Changes to a minibinder against a ketosteroid isomerase-like protein

The target is a ketosteroid isomerase-like protein from Pseudoteredinibacter.

Target sequence: MTDVLIQTRLQLLKDFAQAWNDHDIDALMACMAEGCRFDSSAGADVFGKRAEGVEAVKASYEAIFTVFPDAKWNEDSHFVAGDRGVSEWRFTGTKADGSSVNLMGCDLFVFEGDKILVKDSYRKNPA

Starting binder: VADELDEELEQEANAQVIADMLIDLYEFINGPLSPEEERRIRAEFLRKIRRILREIAERRRAAAQ

The two are predicted to dock like this:
Amino acid sequence: MTDVLIQTRLQLLKDFAQAWNDHDIDALMACMAEGCRFDSSAGADVFGKRAEGVEAVKASYEAIFTVFPDAKWNEDSHFVAGDRGVSEWRFTGTKADGSSVNLMGCDLFVFEGDKILVKDSYRKNPA
Amino acid sequence: VADELDEELEQEANAQVIADMLIDLYEFINGPLSPEEERRIRAEFLRKIRRILREIAERRRAAAQ
């Protein structure tokens, strides 16, 4: 793995986190590879719930902003190891009852070139 | 014609998966829903998701020209 590719992938994760915090769907999808996959942190399947392909992934990201319009991924921290990467963050937002959600989570990534092929999300249980 | 039907079936399958995903995430954050609440909220999510998927498909077709 070249040092340039590693730094490119690290910057990609920083840009991706910024796009999430900006609720910028176009910037988010610019980071995703063709044939990408998103595994959500919640769900009954062993992988949670899975969206496959650019259109389904885009729709799932956009729908998340609709359901959680004040969502933030705070204090994001990232690292890359070969074709894999991690982002850690503190998710905040407003629950349906008007109270706050505030919990740690992370994403595990698979890269393809300078793009994200897989985003696999995990969250700590709410209090 | 056949391609359009296949696309519509794929969009609806995606809409159902994404609605399941959103319901699961919603319940994870907010707590469990009653069956009646789930039906109402799922219907609302599906309406929004179907609109999103239609808009994405329309932009894809326009860009292919």

All structures and binding effects described here are predicted by computation, not measured in a laboratory.

1. K48D and L53F change the binder's second helix, where K48 rests against target T66 and L53 against target A59. The variant comes out far behind the start in the prediction. With no reliable binding position modelled, it is unclear whether the reversed charge or the larger ring is responsible.

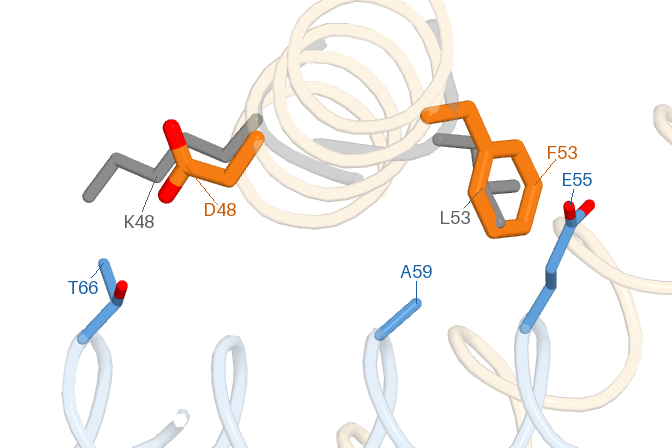
L53F and K48D overlaid on the earlier pose near target A59 and T66, with old side chains gray, new ones orange and target residues blue. These views use one predicted model apiece and draw its polar contacts as dashes; the text counts only contacts that most of the models share.

2. I18M and F28Y alter the first helix. I18 touches target A56, A59 and S60, while F28 meets target A42, R123, N125 and P126. The pair is expected to reduce affinity greatly. No dependable complex emerges; methionine's flexibility or tyrosine's added hydroxyl may disturb the fit.

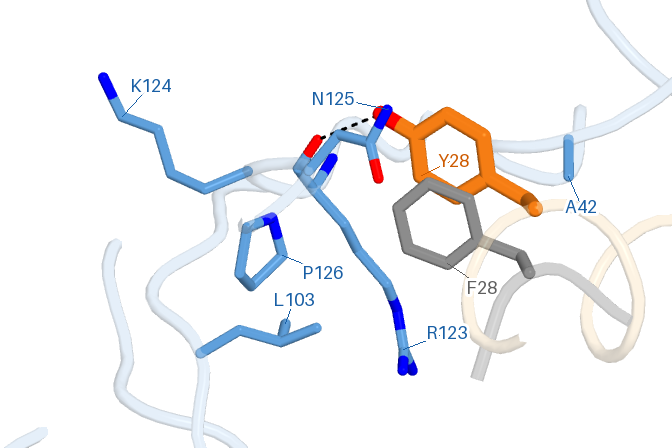
F28Y beside target A42, R123, N125 and P126.

3. This step combines M21L, Y26L and L53I. M21 reaches target F38, S40, K49, A51 and S60; Y26 grazes target V67, F68 and A96; L53 touches target A59. The variant falls far behind in the prediction and lacks a trustworthy pose. All the replacements are hydrophobic, so shape may matter as much as greasiness.

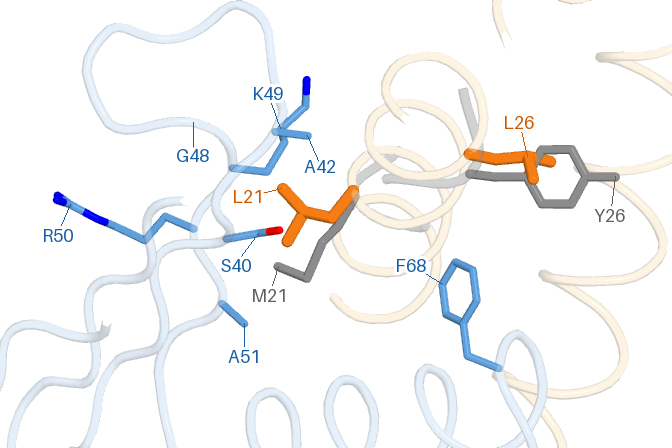
M21L and Y26L overlaid on the earlier pose near target S40, K49, A51 and F68.

4. M21Q, D24Y and I29Q replace the methionine lying by target F38, the aspartate against target A42 and G43, and the isoleucine against target F68 and V101. A large drop in affinity is expected. The binder's placement becomes uncertain, perhaps because polar amides suit these nonpolar contacts poorly or tyrosine needs too much room.

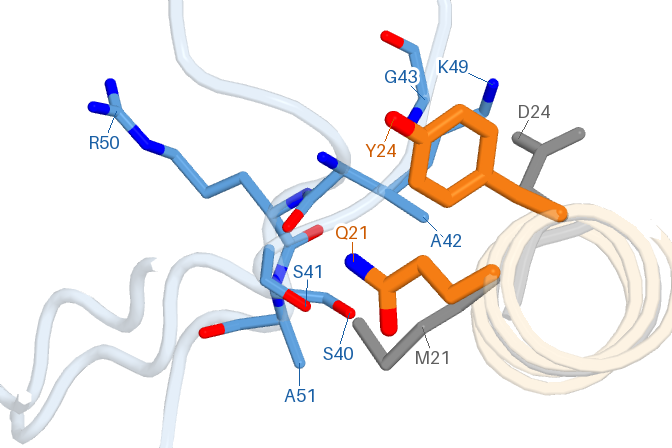
M21Q and D24Y overlaid on the earlier pose near target S40, A42, G43 and K49.

5. I29D, N30I and I56S come next. I29 contacts target F68 and V101, N30 hydrogen-bonds to the backbone of target A96, and I56 lies along target E55, K58 and A59. The prediction puts the variant far behind, without a credible complex. Lost hydrophobic surface and isoleucine's inability to form a side-chain hydrogen bond could both contribute.

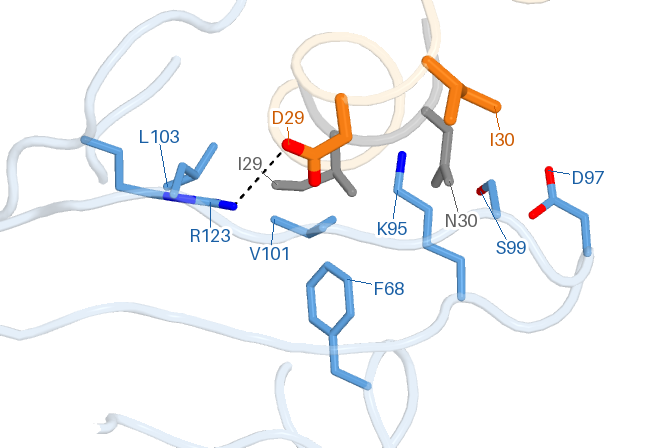
I29D and N30I near target F68, K95 and V101.

6. L25K and I29E place charges on residues that both touch target F68, with I29 also reaching target V101. Together they are expected to reduce affinity sharply. The pose is unresolved, but burying charged groups against this nonpolar patch is a plausible cost.

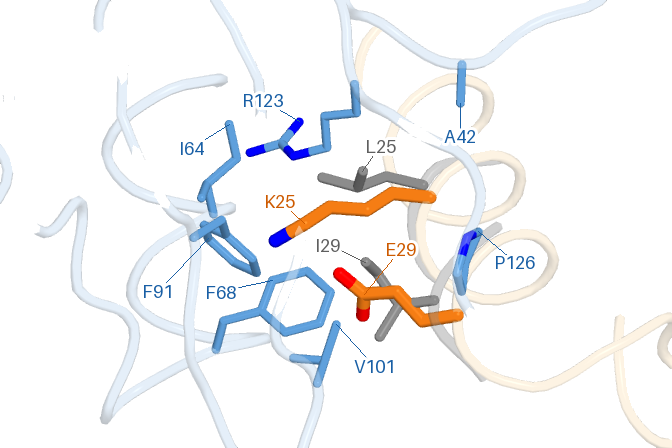
I29E and L25K overlaid on the earlier pose near target F68, F91 and V101.

7. D24I, N30R and L53F alter the contacts with target A42 and G43, the backbone of target A96, and target A59, respectively. This design comes out far behind in the prediction. Every new side chain is bulkier, so crowding is possible, though no reliable pose is available to show it.

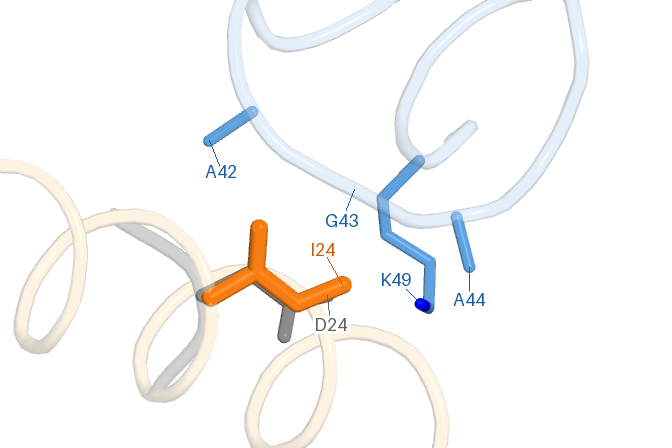
D24I overlaid on the earlier pose near target A42 and G43.

8. N30D changes the amide bonded to target A96, and F45K replaces the ring resting on target V67. Predicted affinity drops steeply, and the model cannot place the binder with confidence. Aspartate cannot donate a hydrogen bond as asparagine does, and lysine is a poorer partner for valine; either may matter.

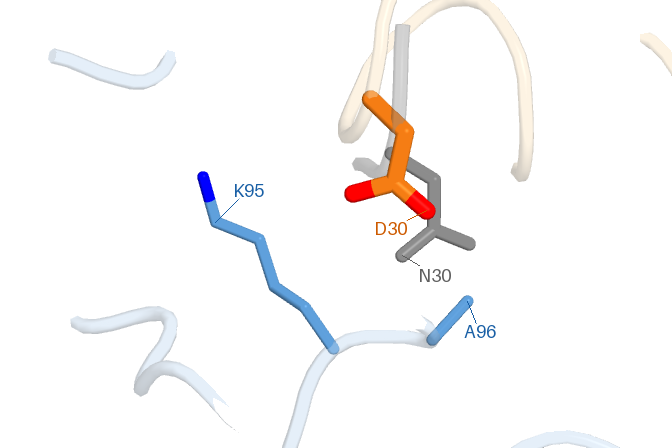
N30D overlaid on the earlier pose near target K95 and A96.

9. M21L and D24E keep the chemical character of the residues facing target F38 and S40, and target A42 and G43, respectively. The pair is expected to reduce affinity greatly, with no dependable pose. M21L also appears in step 3, suggesting that methionine's unbranched reach matters, although it is never changed alone.

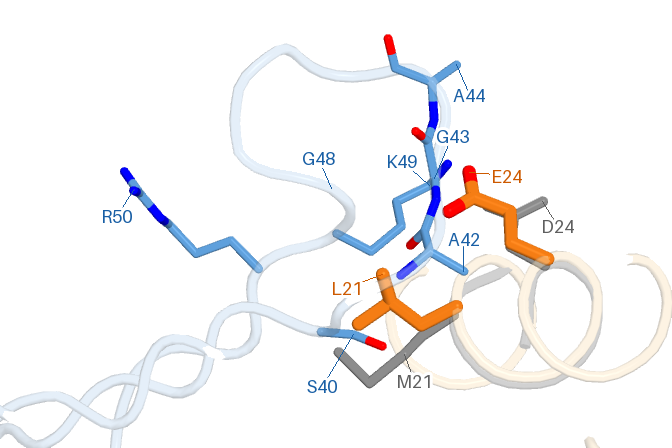
M21L and D24E overlaid on the earlier pose near target S40, A42, G43 and K49.

10. Y26F, K48H and I56N change the tyrosine skimming target V67, F68 and A96, the lysine on target T66, and the isoleucine along target E55, K58 and A59. The variant comes out behind in the prediction. F26 touches target A96, H48 keeps target T66, and N56 hydrogen-bonds to target K58 and E62 but loses target E55 and A59. Binder I52 also leaves target A63. The new bonds may not repay the lost packing.

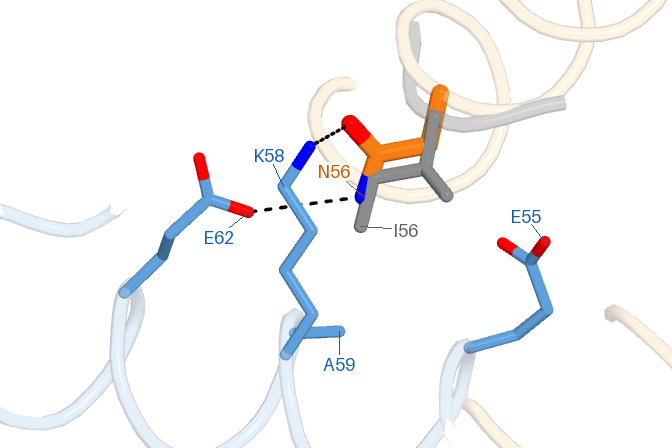
I56N among target E55, K58, A59 and E62.

11. I56Y and A57N enlarge neighbouring residues: I56 lies against target E55, K58 and A59, while A57 only brushes target E55. A large loss of affinity is expected. No convincing complex is modelled; tyrosine may fit poorly, or asparagine may destabilize the binder's helix.

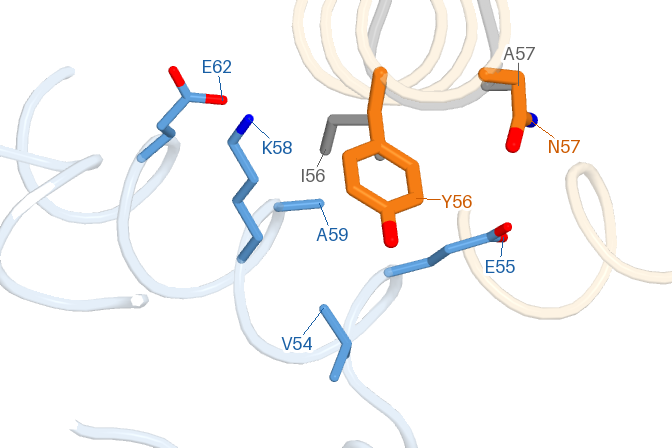
I56Y and A57N near target E55, K58 and A59.

12. L22Q and L25Q replace leucines that cover target A63, I64 and V67, and target F68, respectively. In the prediction the variant ends far behind, its position uncertain. Amides probably compensate poorly for the water they displace from this hydrophobic surface. The start remains the best design so far.

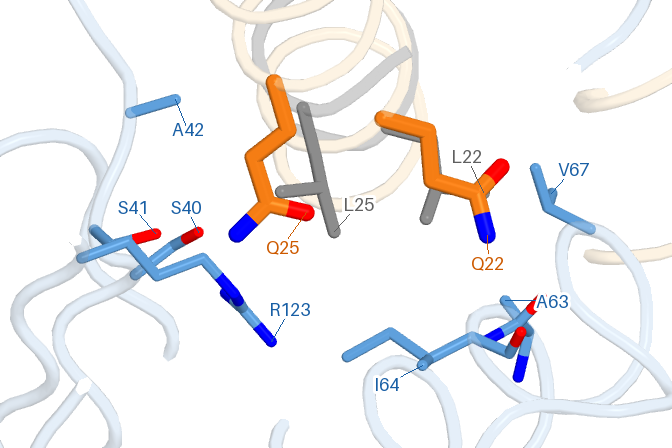
L22Q and L25Q overlaid on the earlier pose near target A63, I64 and V67.

13. F28W enlarges the ring against target A42, R123, N125 and P126, and E55R changes a binder residue with no steady target contact. The pair is expected to enhance affinity, and both changes are carried forward. W28 keeps target R123 and P126, trades A42 and N125 for F91 and L103, and hydrogen-bonds to the backbone of target K124. R55 forms a salt bridge with target E62. Binder L25, Y26 and I29 gain hydrophobic contacts, while L22, D24 and K48 lose some contact. Both the indole's fit and the charge pairing may help.

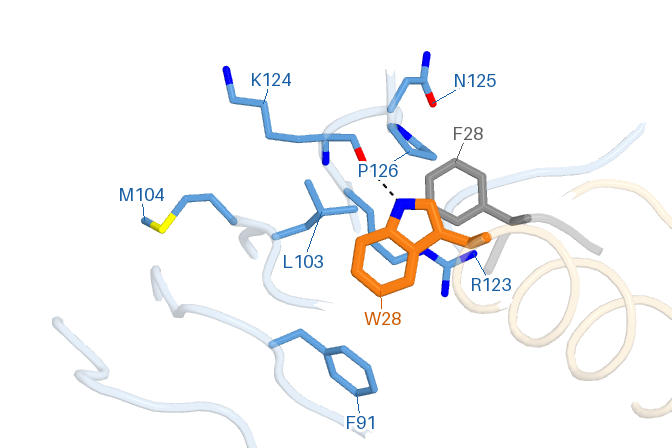
F28W among target F91, L103, R123, K124 and P126.

14. I52V, L53Y and R60K are applied to this new design. I52 touches target A59, E62 and A63, L53 touches target A59, and R60 forms a salt bridge with target E55. The variant comes out far behind the best design so far in the prediction. K60 keeps the bridge and Y53 adds contact with target E55, but V52 loses target A63 and binder W28 loses its hydrogen bond. These distant effects suggest that the whole binder shifts.

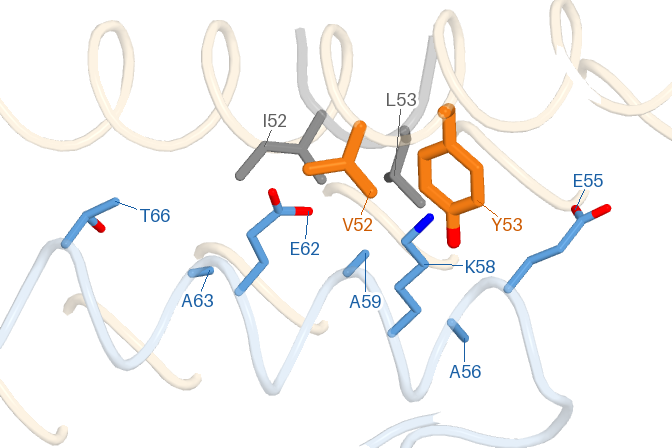
I52V and L53Y near target E55, A59, E62 and A63.

15. L22Q and L25A change leucines now touching target A63 and I64, and target I64 and F68, respectively. They are expected to reduce affinity greatly. Q22 contacts target A63 and V67, and A25 keeps target F68, but neither reaches target I64. Binder Y26 and I52 also lose contacts. As in step 12, weaker hydrophobic cover is the likely cause.

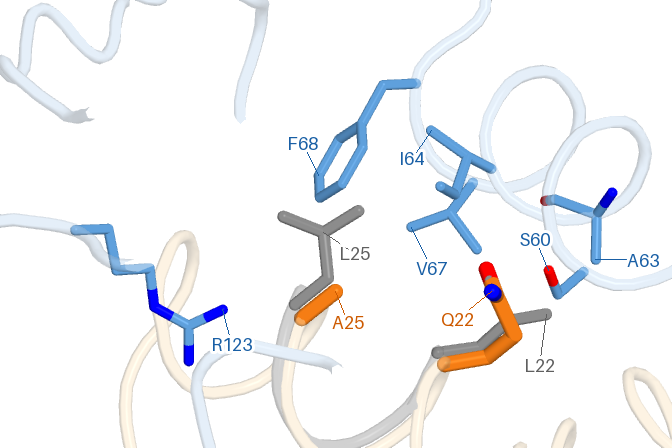
L22Q and L25A near target A63, I64, V67 and F68.

16. V17A shortens a residue at the fringe of target K49, R50 and A51, and F45W enlarges the ring on target V67. The prediction leaves this variant far behind. A17 still grazes target K49 and W45 keeps target V67, while binder M21 moves from target R50 and A51 toward I64. These mixed shifts do not clearly explain so large a loss.

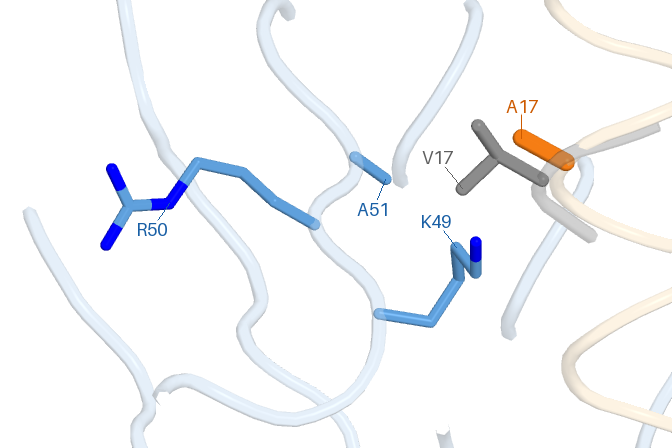
V17A beside target K49, R50 and A51.

17. K48I, I49V and R59E alter the second helix. K48 now only brushes target T66 and V67, I49 grazes target A63, and R59 sits near the like-charged target K58. The variant comes out ahead in the prediction and becomes the best design so far, keeping all three changes. I48 settles against target T66, V49 stays peripheral, and E59 forms a salt bridge with target K58, although binder R55 now lies near that lysine too. Turning repulsion into attraction and adding nonpolar contact probably help, but their shares cannot be separated.

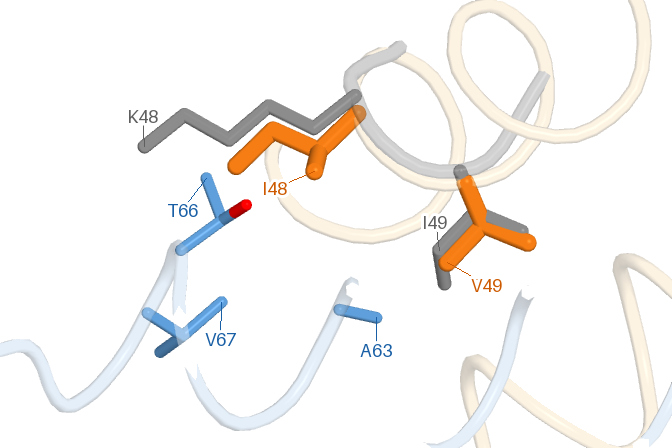
K48I and I49V near target A63, T66 and V67.

18. L25K and I48V change the leucine now against target I64, F68 and R123, and the isoleucine on target T66. Affinity is expected to stay about the same, and the changes are not kept. V48 retains target T66. K25 touches target F68, F91 and R123, but loses I64 and brings its charge near R123; binder W28 loses target P126. Lysine's long hydrocarbon stem may partly substitute for leucine. This points toward I29E as the problem in step 6, though the surrounding design differs.

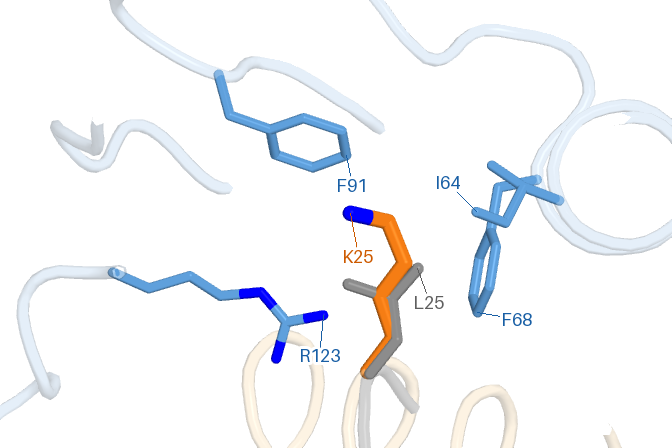
L25K among target I64, F68, F91 and R123.

The best design overall is that of step 17, carrying F28W, K48I, I49V, E55R and R59E. It comes out far ahead of the start in the prediction, with a confidently modelled interface.

Final binder: VADELDEELEQEANAQVIADMLIDLYEWINGPLSPEEERRIRAEFLRIVRRILRRIAEERRAAAQ

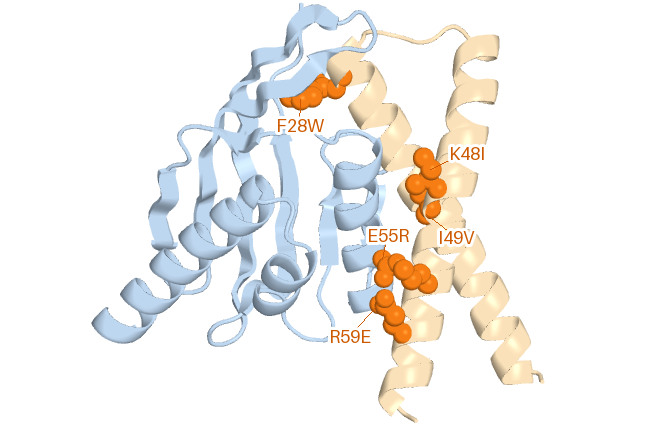
The final complex, with the target pale blue, the binder pale orange and side chains that differ from the start as orange spheres.

The predictions favor a hydrophobic face on the binder's first helix: I18 against target A56 and A59, unbranched M21 by target F38, and L22, L25 and I29 over target I64, V67, F68 and V101. Tryptophan at binder position 28 reaches target F91 and L103 and bonds to the K124 backbone, while binder N30 bonds to the target A96 backbone. On the second helix they favor F45 against target V67 and aliphatic residues at 48, 52, 53 and 56 along target A59, A63 and T66. Complementary charges border these: binder R55 with target E62, binder E59 with target K58, and binder R60 with target E55.

The predictions disfavor combinations that make binder positions 22, 29 or 56 polar, replace M21 or N30, or put a ring at 53; position 25 appears able to accept a long lysine. Because every change is tested alongside others, these preferences for single positions remain inferences.